# Tuning a minibinder against Cmr5, substitution by substitution

The surface covered by the binder was a mostly helical face of Cmr5, a CRISPR type III-B/RAMP module-associated protein from Moraxellaceae. It combined small residues, methionines and aromatic rings with several lysines and arginines. The 87-residue minibinder lay against it with helices 1 and 4.

Target sequence: MTQISVQKNTIQSRDQLRAKHALKAIEDLKSQNADSAKVKSAVSGLPAMIHMNGLGHAFAFFMSDVKNFPERQKIVNIVFDWLSHEAKVLDKAGLTALSAITQTDLQTYQIAQQEAQAYLLWLKKFARALLTDDKGE

Starting binder: HNFSPPLRQSIEYLRDDMEDFAEDNGNDDLLEQLQEASDDDAVDVFEEVVEWAKENIDDLPEEAHDLVPVSGKVFAQIRAQYDRETA

Predicted complex (target, then binder):
């Protein structure tokens, strides 16, 4: 849903922008007929993994077997797009998610990790709400 | 019990992960236990979830097979911290 107003010079909160980006990302996955169960599994486990093991380790784990679990790569790319293009906490145009994470300093890395967690709250909620309602496939 | 903020946050993240896991794999009993457990009781319920997942691994979808060991390691870290704070 377009938040608040479509046409006004209205300032939106960072959290509204997270929700807007996450909603579009889930709608795009739905239109691509992504495997709903695998998307939900990926987004559900990621926050705990980031919290306990760090953003870099979590992304690396998800990217370790993209042949079998391409949905994990899609989720990493969605989160990285938020972090780099919209939130601009990992402003590494032209880099992969892993390259951007490994090249940033500690303060930026910690901010990116916190931002990813805030974003993933919305991504998970929309995945579970919208992919279930469409009978997921 | 008055757990440290880092432990409370860790418990919350793992609870959310395990609720989704229990829901997606049809374990309504463990889902209810996760939802109702206080932070004091939650770690015991997490152990039950890990044990259930390991015992039933062949019935879980392929994407869960490498996530169960990861969640088990996350649980072990939380259990260790819980034990330190309640000793």
């Amino acid at each position: 849903m377009t938040q608040i107003s479509v046409q006004k010079n209205t300032i939106q909160s960072r959290d509204q922008l997270r929700a807007k980006h996450a909603l579009k990302a889930i709608e795009d996955l739905k239109s691509q007929n992504a495997d709903s169960a695998k998307v939900k599994s990926a987004v559900s486990g990621l926050p705990a993994m980031i919290h306990m093991n760090g953003l870099g380790h979590a992304f690396a784990f998800f990217m370790s077997d993209v042949k079998n679990f391409p949905e994990r790569q899609k989720i990493v790319n969605i989160v990285f797009d938020w972090l780099s293009h919209e939130a601009k906490v990992l402003d590494k145009a032209g880099l992969t998610a892993l390259s951007a994470i490994t090249q940033t300093d500690l303060q930026t890395y910690q901010i990116a990790q916190q931002e990813a967690q805030a974003y993933l709250l919305w991504l998970k909620k929309f995945a579970r709400a919208l992919l279930t309602d469409d009978k997921g496939e | 019990h008055n757990f440290s903020p880092p432990l409370r946050q860790s418990i919350e993240y793992l609870r959310d992960d395990m609720e989704d896991f229990a829901e997606d794999n049809g374990n309504d009993d463990l889902l209810e236990q996760l939802q109702e457990a206080s932070d004091d009781d939650a770690v015991d319920v997490f152990e039950e979830v890990v044990e259930w997942a390991k015992e039933n691994i062949d019935d879980l979808p392929e994407e869960a097979h490498d996530l169960v060991p990861v969640s088990g390691k996350v649980f072990a870290q939380i259990r260790a911290q819980y034990d330190r704070e309640t000793a």

Binder helix 1 ran from target H51, past A48 and S44, to K124 and R128. Helix 4 met target K38, M49, M52, F61, F69 and R72. All structures and binding changes described here were computational predictions, not experimental observations.

Each step was made on, and compared with, the best design so far, called the template. Substitutions always refer to the binder.

## Step 1: A64N

A64, in helix 4, had no steady contact with the target. With asparagine there, the design ranked better and became the template. N64 only grazed target S41. Its amide may have offered that hydroxyl a polar partner, though so light a contact left the reason uncertain.

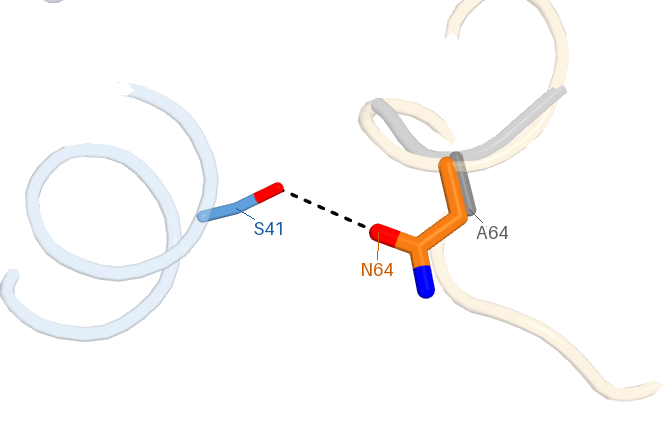
A64N beside target S41, with the old side chain in gray, the new one in orange and target residues in blue. In every panel, a dashed line is a polar contact in that particular model; only those that persist from model to model count as bonds in the text.

## Step 2: S10E, L14F and D16N

In helix 1, S10 hydrogen-bonded to target H51, while L14 and D16 brushed target A48 and K124, respectively. Predicted affinity fell sharply, and the template was kept. The variant could not be placed reliably on the target. Larger side chains at 10 and 14 may have crowded the interface, but no single substitution could be blamed.

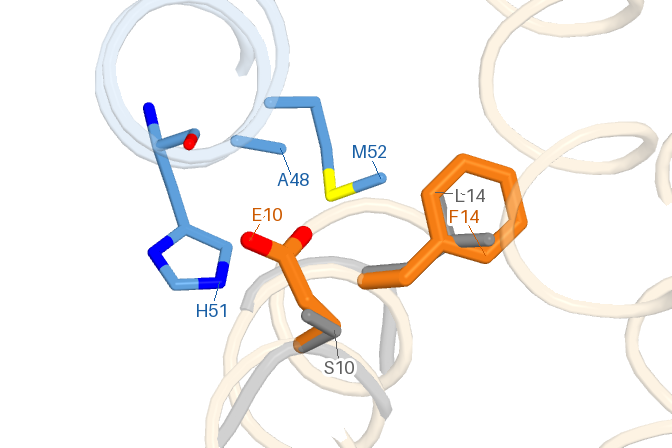
S10E and L14F, overlaid on the template's pose, with target A48, H51 and M52.

## Step 3: D20F and F75Y

D20, in helix 1, hydrogen-bonded to target S44 and formed salt bridges with K124 and R128. Binder F75, in helix 4, made no lasting target contact. The pair ranked far worse and was dropped. No trustworthy pose emerged. Either uncompensated loss of the salt bridges or the added hydroxyl at 75 could have mattered.

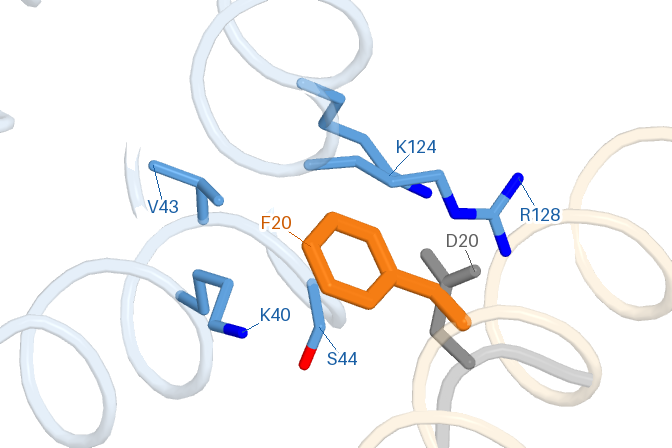
D20F with target K40, V43, S44, K124 and R128.

## Step 4: E63R and D66V

In helix 4, E63 rested against target K38 and F69, with a backbone hydrogen bond to R72. Binder D66 lay against target F61 and formed a salt bridge with R72. A large predicted loss followed, leaving the template unchanged. The pose was uncertain, but removing acids and adding a positive charge plausibly suited this basic patch poorly.

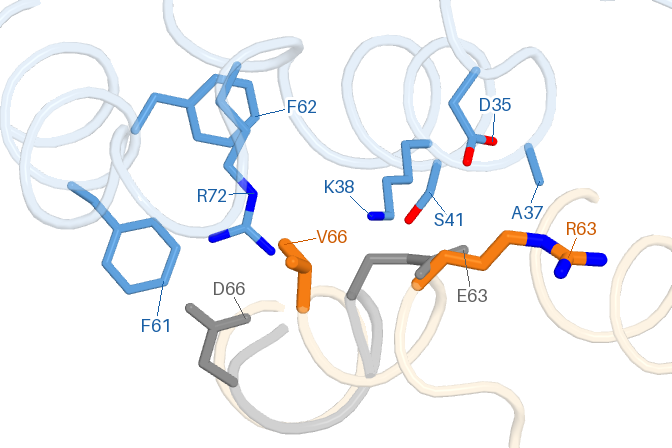
E63R and D66V, overlaid on the template's pose, with target K38, F61, R72 and neighbors.

## Step 5: E62Y and L67I

Also in helix 4, E62 touched target F69, and L67 leaned on target F61 and R72. This variant ranked much worse and was set aside. Without a dependable pose, contacts could not explain why. Lost negative charge and isoleucine's branching close to the backbone were both possible causes.

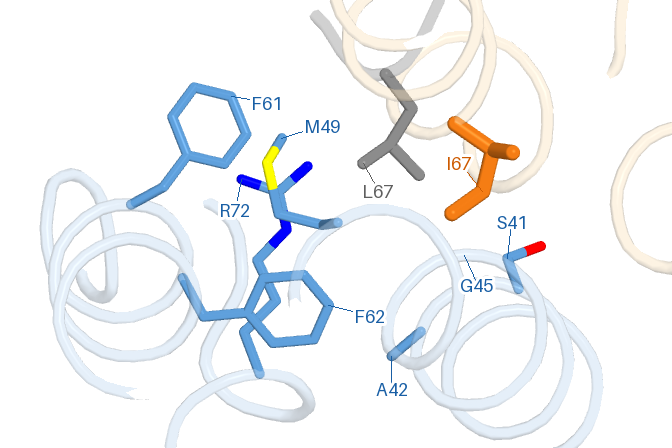
L67I among target residues including M49, F61 and R72.

## Step 6: D66N and V70I

D66 paired with target R72 and touched F61, while binder V70, a turn further along helix 4, sat against target M49 and F61. Predicted affinity fell steeply, so the template stayed. I70 kept valine's partners, but N66 touched target F69 instead of its former ones, and binder L67 left F61. The lost salt bridge was a likely contributor, although it was not tested alone.

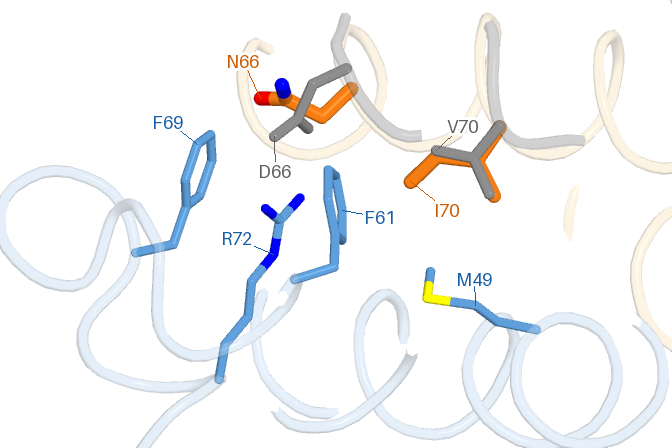
D66N and V70I with target M49, F61, F69 and R72.

## Step 7: D17L, D20F and V70F

D17, in helix 1, skimmed target S44, G45 and A48. Binder D20 held target S44, K124 and R128, and V70 contacted target M49 and F61. Together the substitutions gave a predicted gain, and all were carried forward.

L17 now packed against target A48, F20 against K40, S41 and S44, and F70 against A48, M49 and M52. Binder D16 took up a salt bridge with target K124, and E63 reached target S41. Binder E23 and D24 lost their salt bridges to R128, and L67 left F61.

Larger nonpolar side chains probably covered the target's small residues and methionines well enough to offset these losses. No substitution could claim the credit alone. D20F had also been part of step 3, so its value may have depended on the accompanying changes.

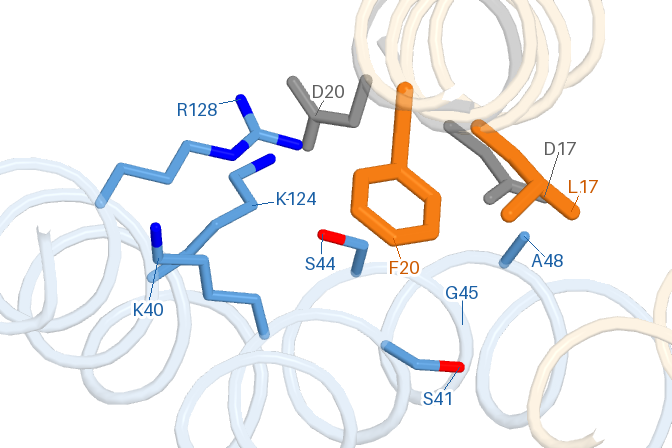
D20F and D17L with target residues including K40, S41, S44 and A48.

## Step 8: D16I

D16, in helix 1, now formed salt bridges with both target K124 and R128. The isoleucine variant ranked worse and was not kept. I16 packed against target S44 and K124, and binder E23 regained R128, but N64's hydrogen bond to target S41 disappeared. Nonpolar contact apparently could not replace a well-placed acid here.

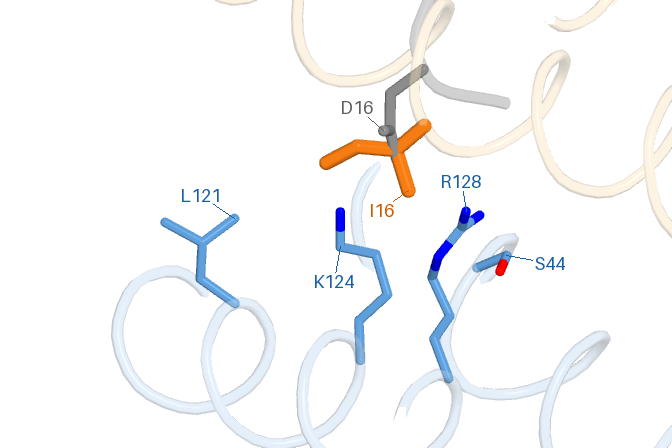
D16I with target S44, L121, K124 and R128.

## Step 9: S10G

S10 still hydrogen-bonded to target H51. Removing its side chain brought a large predicted loss, and serine was retained. G10 scarcely reached H51. The missing hydrogen bond was a likely cause, and glycine's flexibility may also have loosened helix 1.

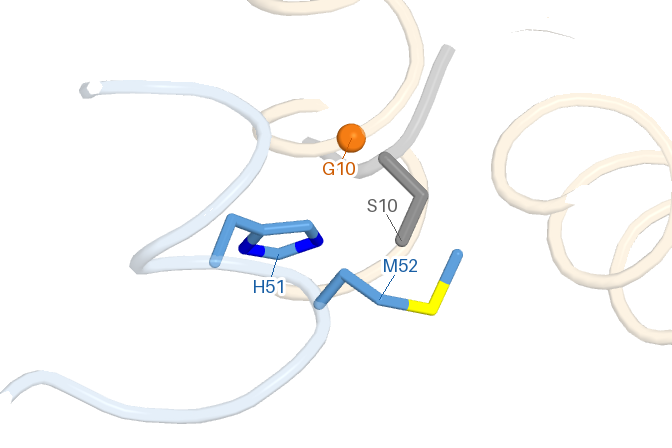
S10G with target H51 and M52.

## Step 10: E63R

E63 lay against target A37, K38, S41 and F69, with backbone hydrogen bonds to S41 and R72. Predicted affinity fell with arginine, and the template stood. R63 kept all of these except the F69 contact. That loss, along with a positive charge near target K38 and R72, probably accounted for the difference.

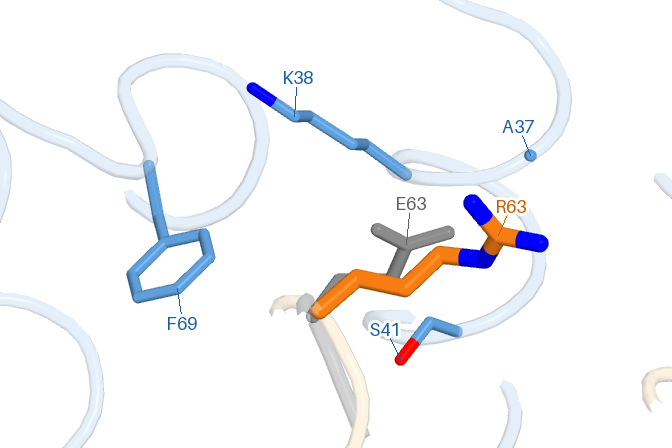
E63R with target A37, K38, S41 and F69.

## Step 11: F21L and N25Q

Neither F21 nor N25, both in helix 1, touched the target consistently. The variant ranked better and became the template. L21 and Q25 also stayed clear, and binder L67 lost a contact with target G45, so the interface did not explain the result. Leucine and glutamine generally favor helices and may have steadied the binder.

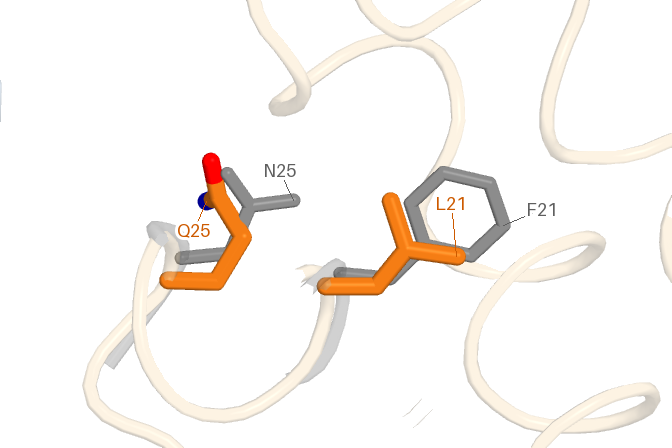
F21L and N25Q, with no target residue near enough to be drawn.

## Step 12: E63L and F70D

E63 sat in the patch around target K38, S41 and R72, and binder F70 covered target A48, M49 and M52. The design ranked far worse and was discarded. It adopted a different pose, with L63 against target G56 and H57 and D70 making no steady contact. Burying a charge against methionines is costly and may have displaced the binder, though E63L could have contributed.

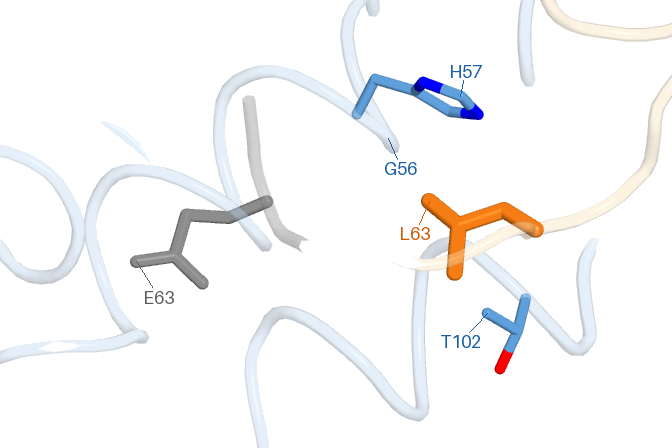
E63L with target G56, H57 and T102, the template overlaid on the variant's pose.

## Step 13: N64S

N64 hydrogen-bonded to target S41. With serine, predicted affinity fell markedly, so asparagine stayed. S64 made a hydrogen bond to the same residue, leaving the size of the loss unexplained. The amide's reach or geometry may have mattered more than simply having a bond.

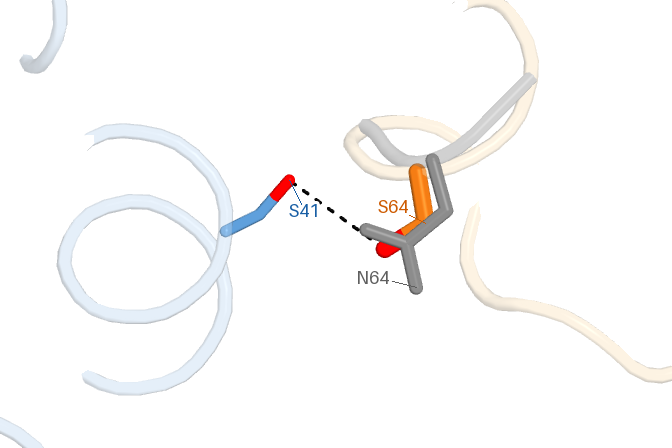
N64S with target S41.

## Step 14: F20Q

F20 spread across target K40, S41 and S44. Glutamine produced a large predicted loss and was not adopted. Q20 touched and hydrogen-bonded to S44 alone, while binder D16 lost target R128 and E62 lost target F69. A flexible polar side chain seemed a poor substitute for the ring's broad coverage.

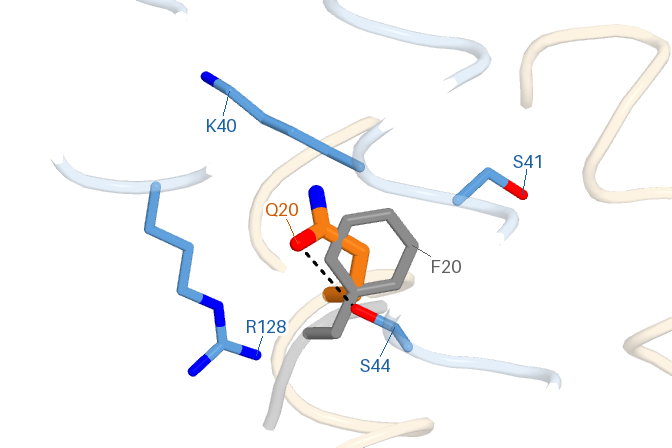
F20Q with target K40, S41, S44 and R128.

## Step 15: Q9L and F20S

Q9, in helix 1, rested on target H51, and F20 covered target K40, S41 and S44. This pair ranked worse, and the template was unchanged. L9 still touched H51, and S20 hydrogen-bonded to target S44 and K124. Binder E23 and D24 replaced D16 as salt-bridge partners of target R128, while E62 and E63 left target F69. The new polar contacts may have partly offset the missing ring, but Q9L's share was unknown.

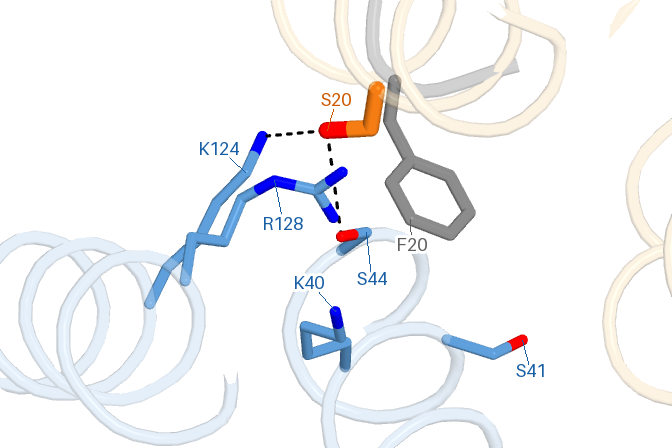
F20S with target K40, S41, S44, K124 and R128.

## Step 16: Y13I, F20M and E63D

Y13, in helix 1, contacted target P47, A48, H51 and Q117. Binder F20 lay over target K40, S41 and S44, and E63 touched target A37, K38, S41 and F69. Predicted affinity fell heavily, and none of the substitutions was kept. I13 no longer reached Q117, whereas M20 kept the ring's partners. The shorter D63 lost its packing on A37 and S41 and sat near the like charge of target E71. Reduced coverage and repulsion may both have contributed.

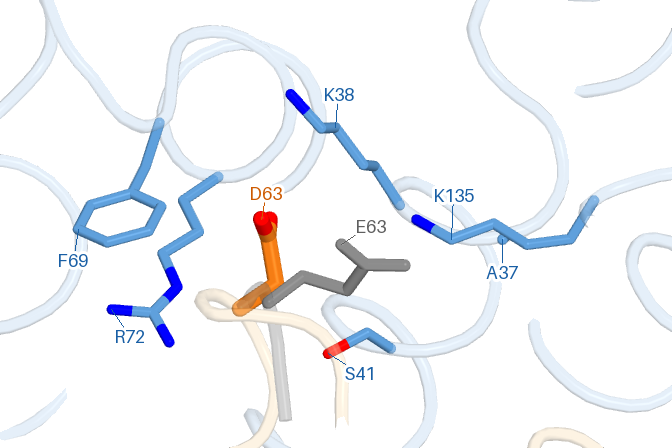
E63D with target residues including A37, K38, S41, F69 and R72.

## Step 17: Q9E and E23I

Q9 touched target H51, while E23, further along helix 1, no longer had a steady target partner. The variant ranked much worse and was dropped. Its pose was too uncertain to show whether the new charge beside H51 or the lost acid at 23 was responsible.

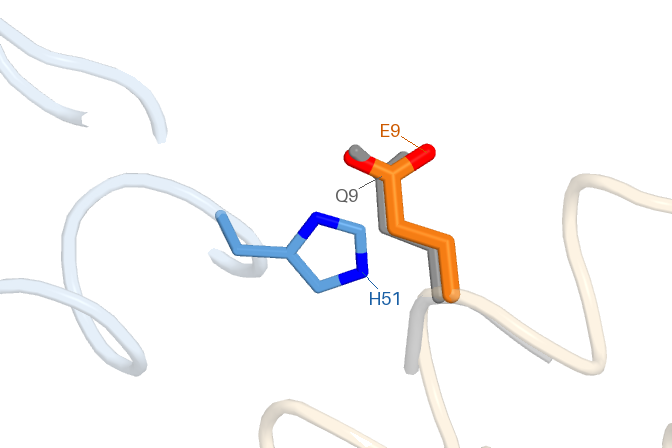
Q9E, overlaid on the template's pose, with target H51.

## Step 18: F20Q and F70W

F20 covered target K40, S41 and S44, and F70 covered target A48, M49 and M52. The result was a large predicted loss, and the template held. W70 kept its predecessor's partners and added a hydrogen bond to target N53. Q20 touched only S44, and binder E63 lost contacts with target A37 and S41. Because F20Q alone had caused a large predicted loss, tryptophan's own effect remained unclear.

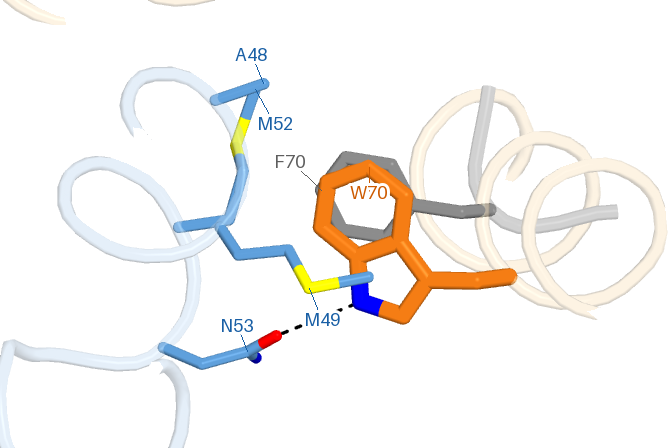
F70W with target A48, M49, M52 and N53.

## The resulting design

The best design came from step 11 and carried D17L, D20F, F21L, N25Q, A64N and V70F. It ranked far better than the starting binder, with a confidently predicted interface.

Final binder: HNFSPPLRQSIEYLRDLMEFLAEDQGNDDLLEQLQEASDDDAVDVFEEVVEWAKENIDDLPEENHDLVPFSGKVFAQIRAQYDRETA

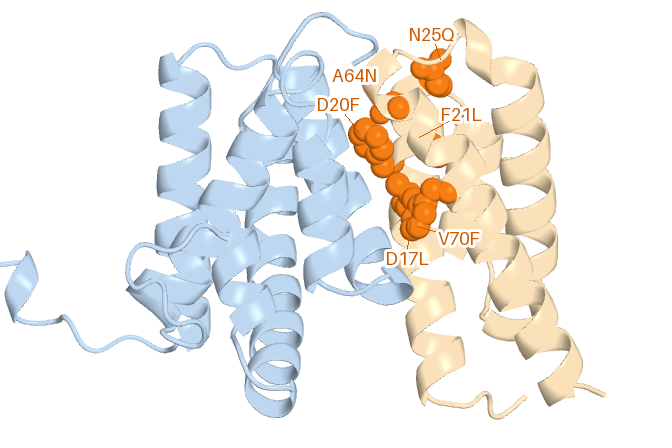
The final complex, with the target in pale blue, the binder in pale orange and side chains that differ from the start as orange spheres.

## What the predictions favored against Cmr5

The predictions favored nonpolar coverage of the target's small residues and methionines. Binder F20 lay over target K40, S41 and S44, and F70 over A48, M49 and M52, with binder V74 and Q77 also meeting M52. Binder Y13 covered target P47, A48, H51 and Q117. Of these, only F20 was tested by a lone substitution.

Near the target's basic residues, the favored side chains were acids: binder D16 for K124 and R128, D66 for R72, and E62 and E63 beside K38 and F69. Specific polar partners completed the interface, with binder S10 bonded to target H51 and N64 to target S41.

The clearest substitutions to avoid were glycine at binder position 10, isoleucine at 16, glutamine at 20, arginine at 63 and serine at 64. Combinations that removed the acid at 66 or put one at 70 also ranked far worse.